# Binder swaps against a viral tail protein

The target was a tail protein from a viral metagenome, possibly a single domain of it.

Target sequence: MKDFINAIAMLWRRQRYVSLTGSGIICKTPGYLVYAHMIGTFAETSTVAVHDGENSNEEKIVDLKAYYSGADHFVPSLPVPFQRGLYAGFGATATSFTAVIITRRE

Starting minibinder: GEPLDLVYFKLSPDGTVTVYVFLVDEDDPSDVRIHEIVYPGIEVFLNTSDADARRALRNAGVELSDDDFRRFLRALRAVQEALRNA

All structures and binding effects here were computed, and none was measured.

## The binder's sheet

Step 1 made the swaps L11->F and Y20->N in the starting design, the first template. In a word, the prediction was neutral, so the template stayed. On the binder's first strand, L11 had grazed target F4, I5 and N6, and the larger F11 only grazed F4 and N6. On the second strand, N20 rested against target L78 as Y20 had, suggesting that this contact did not require a ring.

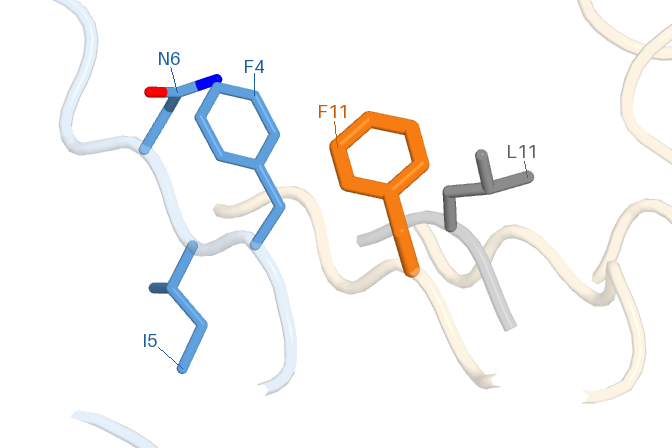
L11->F beside target F4, I5 and N6, with the old side chain gray, the new one orange and target residues blue. These views use one predicted model apiece and draw its polar contacts as dashes; some don't hold up in repeat predictions, and the text doesn't count them.

Step 2 tried K10->V, V32->E and A75->F. With these made, binding would probably have been severely compromised, and no reliable complex emerged. Valine could not reproduce K10's side-chain hydrogen bond to the backbone of target S77. The other swaps put a charge where third-strand V32 had met target P81, and a bulky ring where helical A75 had met target L11. Any of them could have been responsible.

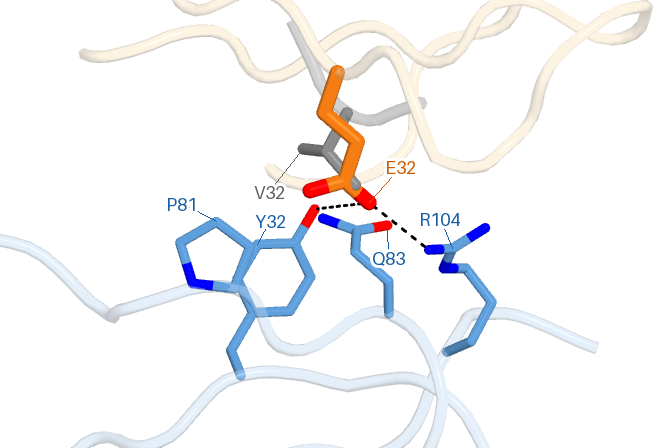
V32->E with target Y32, P81, Q83 and R104.

Step 3 combined L6->I, Y20->R and F72->S. Binding was expected to fall far below the template's, and the placement became uncertain. First-strand L6 had nestled against target M10, Y32 and P79, where a differently branched side chain may have fitted poorly. R20 brought charge to the position facing target L78. F72 had no lasting target contact, but may have supported the binder's own fold.

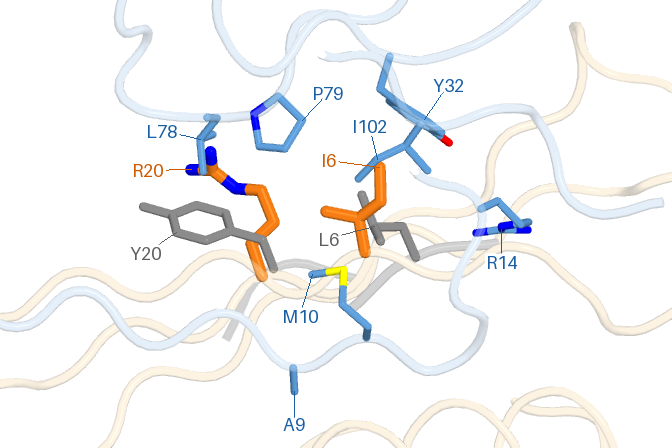
L6->I and Y20->R laid onto the template's pose, near target M10, Y32, L78 and P79.

Step 4 introduced P13->A, V32->A and F72->H. Predicted binding was badly impaired, with no dependable pose. The binder's loop residue P13 had leaned on target F4, and its V32 on target P81. Alanine offered less nonpolar surface at both sites, although the swap at F72 could also have mattered.

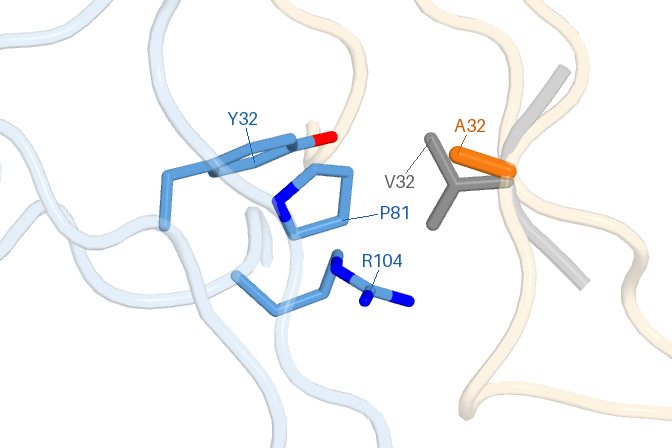
V32->A laid onto the template's pose, with target Y32, P81 and R104.

## The first strand and the loop near target R104

Step 5 made D5->W, S30->N and A86->V. My read was a probable large loss in affinity, as the binder no longer settled convincingly. Its D5 had formed a salt bridge with target R104 and hydrogen bonds to target Y32 and the R105 backbone. Tryptophan lacked the carboxylate for that network. Binder S30 had touched target Q83, while A86 had no regular partner.

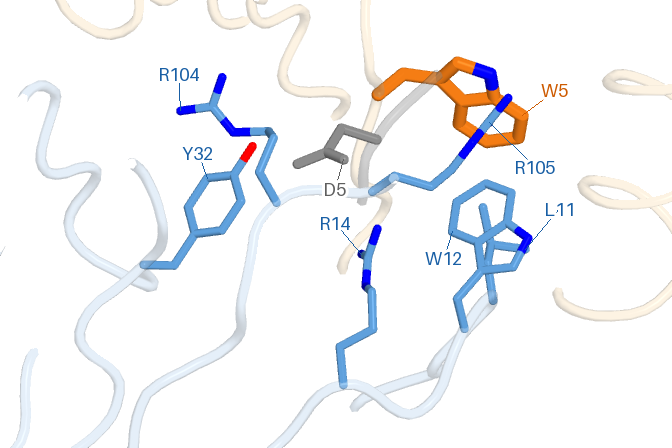
D5->W laid onto the template's pose, among target W12, R14, Y32, R104 and R105.

In step 6, Y8->E with D68->W sharply reduced predicted binding and left the pose unresolved. First-strand Y8 had covered target I8, L78 and P79, a nonpolar patch where burying a carboxylate would likely be costly. D68, in the third helix, had made no consistent contact, but its swap could not be ruled out.

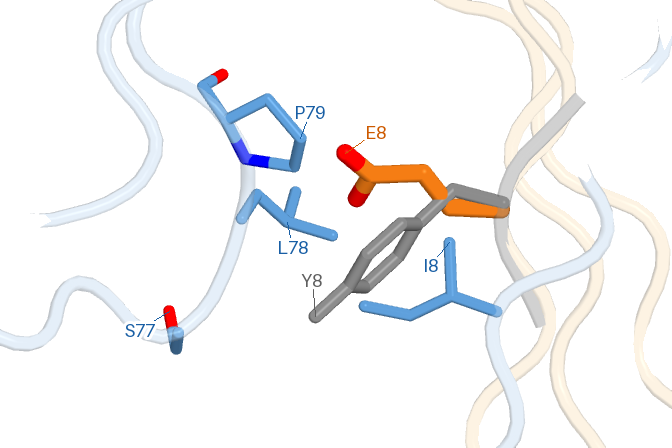
Y8->E laid onto the template's pose, facing target I8, S77, L78 and P79.

Step 7 paired D5->V with S30->D. The short verdict on predicted binding was much worse, again without a credible complex. Both a large and a small nonpolar replacement for binder D5 had now fared poorly, consistent with a need for its charge and hydrogen bonds. However, both had come with a swap at S30, beside target Q83.

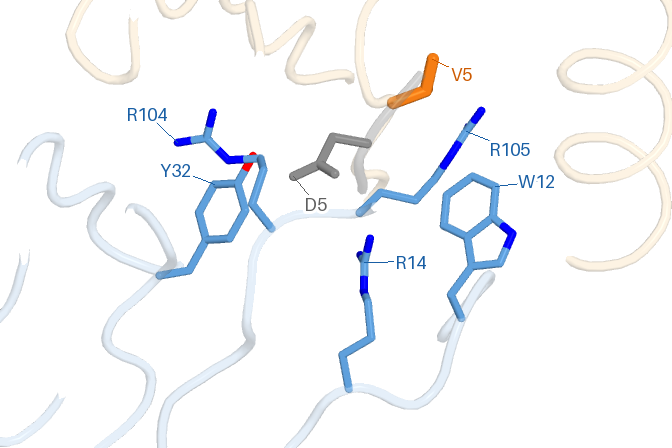
D5->V laid onto the template's pose, with target R14, Y32, R104 and R105.

Step 8 tried D31->P and D67->R. Binding would probably have improved, and this variant became the template. Neither old residue had held a steady target contact. Afterward, P31 just brushed target Q83 and R67 still had no partner. Hydrogen bonds from binder D5 to the target R105 backbone and from the binder P29 backbone to target R104 disappeared. The contacts did not explain the gain, though proline may have stiffened the loop.

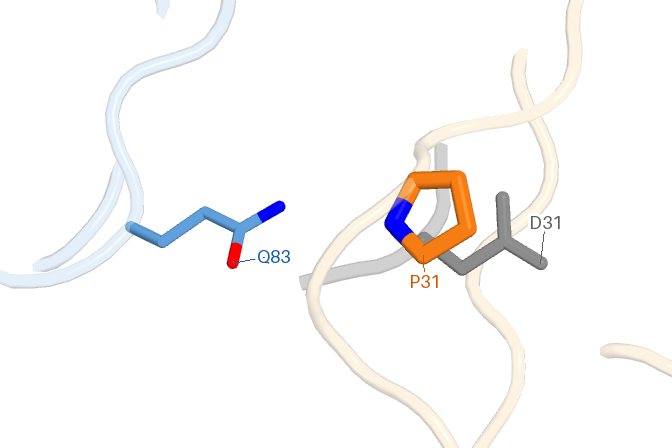
D31->P near target Q83, with the old binder laid onto the new pose.

## Along the first strand

Step 9 combined L4->F, K10->E and I34->V. Binding was expected to drop far below the template's. Binder positions 4 and 34 had no stable contact before or after. E10 traded the hydrogen bond to the target S77 backbone for a salt bridge with target K2, and binder R71 came near the like-charged target R13. The new salt bridge apparently did not make up for the other changes.

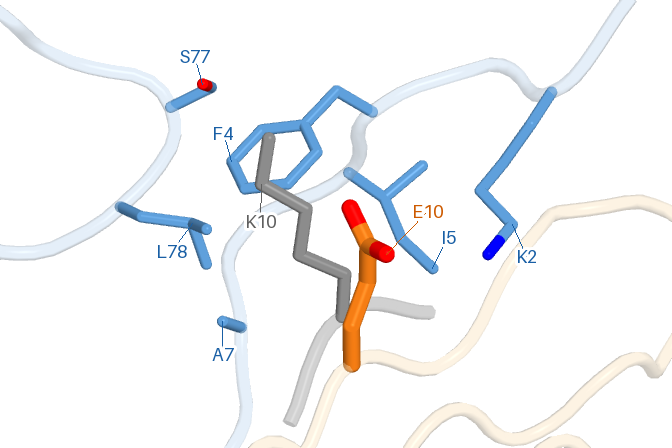
K10->E with target K2, F4, S77 and L78.

Step 10 made Y8->R, K10->F and F22->W. Modelled binding was heavily impaired, and no trustworthy pose remained. Arginine put charge at the position covering target I8, L78 and P79, while phenylalanine removed the side-chain donor to target S77. Second-strand F22 had lain against target Y32, where tryptophan may have been too large.

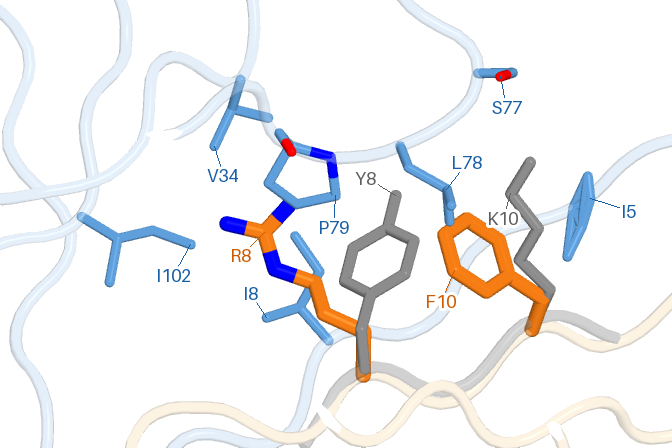
Y8->R and K10->F laid onto the template's pose, near target I8, S77, L78 and P79.

Step 11 introduced L6->H, F9->Y and S12->G. I read this as a likely steep loss in affinity, with the docking left in doubt. Histidine brought polarity to the site against target M10, Y32 and P79. Binder F9 had paired backbones with target A7 and packed against target A9. Binder S12 had only skimmed target F4, but glycine could have loosened the strand's end.

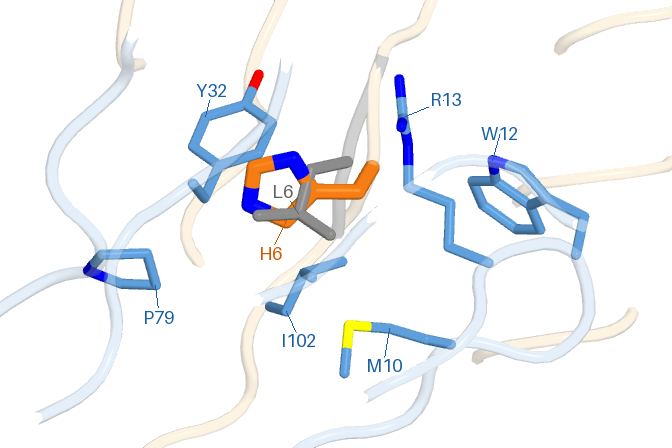
L6->H laid onto the template's pose, with target M10, Y32, P79 and I102.

In step 12, V7->A with F9->Y greatly weakened predicted binding and gave no convincing arrangement. Binder V7 had lightly touched target A9, M10 and W12, and alanine is smaller and less inclined to form strands. Tyrosine kept the backbone atoms that paired with target A7, so any harm from it presumably came from its added hydroxyl. Neither swap was tested alone.

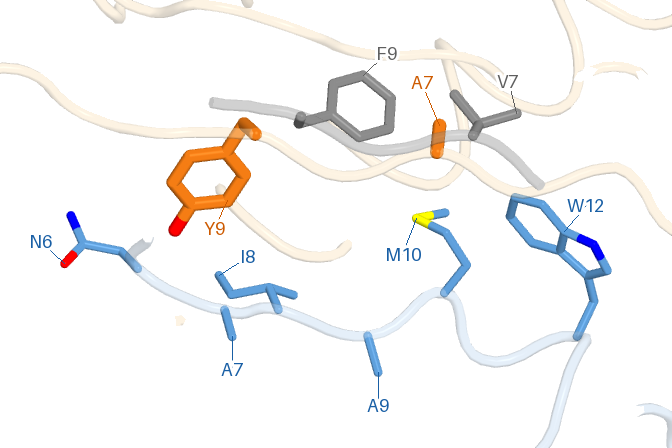
F9->Y and V7->A alongside target A7, I8, A9, M10 and W12.

## The strands and helices together

Step 13 tried L6->E, Y20->L and R71->F. Put briefly, the prediction was far worse, with no well-defined complex. Glutamate placed charge in L6's largely nonpolar site against target M10, Y32 and P79, a plausible cause. The other swaps altered binder Y20, which had met target L78, and R71, which had lain against target W12.

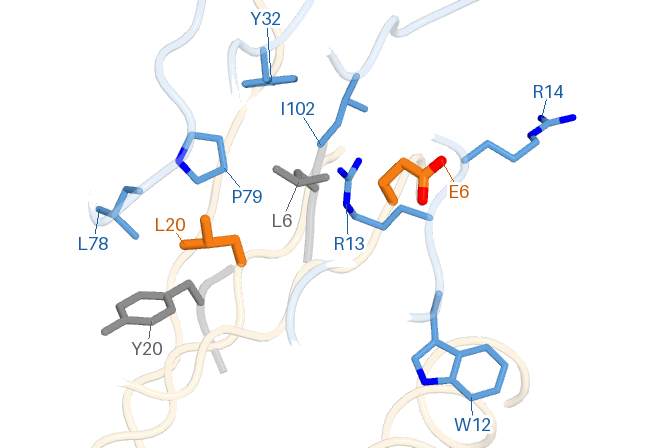
L6->E and Y20->L near target Y32, L78, P79 and I102.

Step 14 made L11->Q, I42->T and R74->Q. Binding would probably have been stronger, and the variant was carried forward as the template. Q11 kept L11's backbone hydrogen bond with target I5 and added packing against that residue. In the binder's helices, position 42 remained without steady contact and position 74 still only grazed target L11. The added packing may have helped, but no swap was isolated.

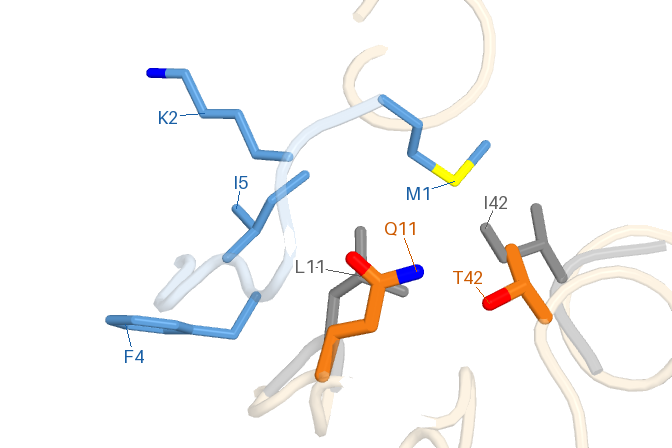
L11->Q and I42->T, with target M1, K2, F4 and I5.

Step 15 paired V7->I with V32->L. Binding was expected to decrease relative to the template. I7 brushed target A7 and I8 as well as A9, and L32 reached target Y32 in addition to P81. Meanwhile, binder F22 lost its packing on target P79, and binder I34 its packing on target L78. The extra bulk may have nudged the sheet away from that patch.

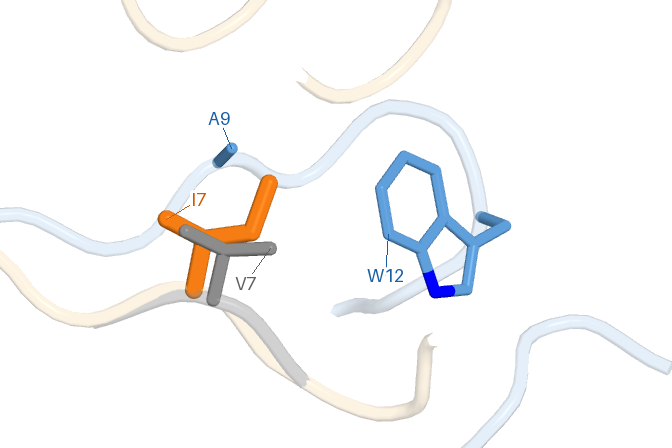
V7->I beside target A9 and W12.

Step 16 combined Y8->V, R71->E and A82->L. Predicted binding improved, and this became the template. V8 preserved the contacts with target I8, L78 and P79, suggesting that a compact nonpolar residue sufficed. E71 exchanged packing on target W12 for a salt bridge with target R105, and L82 came within grazing distance of target I5. Elsewhere, binder D5 moved its salt bridge and backbone hydrogen bond from target R13 to R14, and the binder L4 backbone bonded to target R105. Binder Q11 lost its packing on target I5. The charge reversal plausibly suited this arginine-rich region, though its share of the gain was unknown.

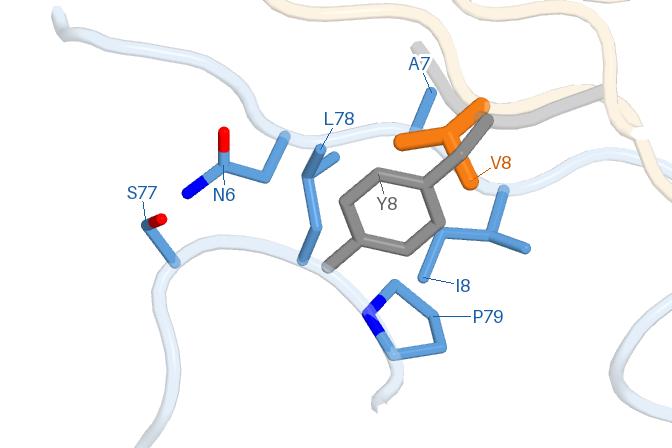
Y8->V with target I8, S77, L78 and P79.

## The whole interface

The step 16 design was the best overall, predicted to bind far better than the start and with a confidently modelled interface. It carried Y8->V, L11->Q, D31->P, I42->T, D67->R, R71->E, R74->Q and A82->L.

Final minibinder: GEPLDLVVFKQSPDGTVTVYVFLVDEDDPSPVRIHEIVYPGTEVFLNTSDADARRALRNAGVELSDRDFREFLQALRAVQELLRNA

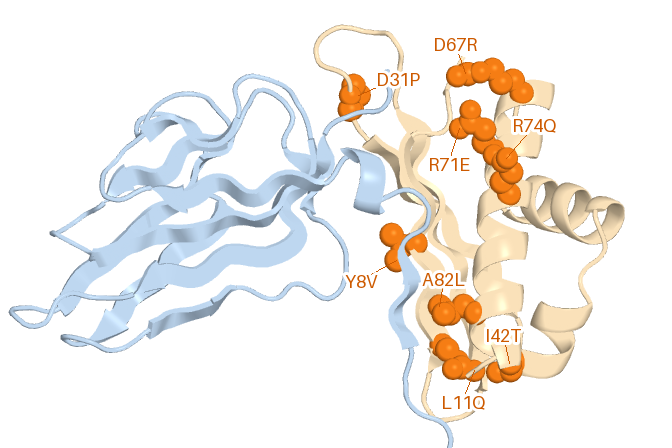
The final complex, with the target pale blue, the binder pale orange and side chains that differ from the start as orange spheres.

The predictions favored a binder strand whose positions 7, 9 and 11 paired backbones with target A9, A7 and I5. They favored leucine at binder position 6 and an uncharged, hydrophobic residue at 8, covering the patch around target I8, L78 and P79. Binder F22 and V32 extended that cover to target Y32 and P81, while K10 donated a hydrogen bond to the target S77 backbone. Acidic side chains suited the target's arginines, with binder D5 meeting R14, and binder D68 and E71 meeting R105.

The predictions disfavored variants with charge at binder positions 6 or 8, replacements for D5, K10 or V32, or tyrosine at 9. Because every step changed several residues, these preferences remained inferences.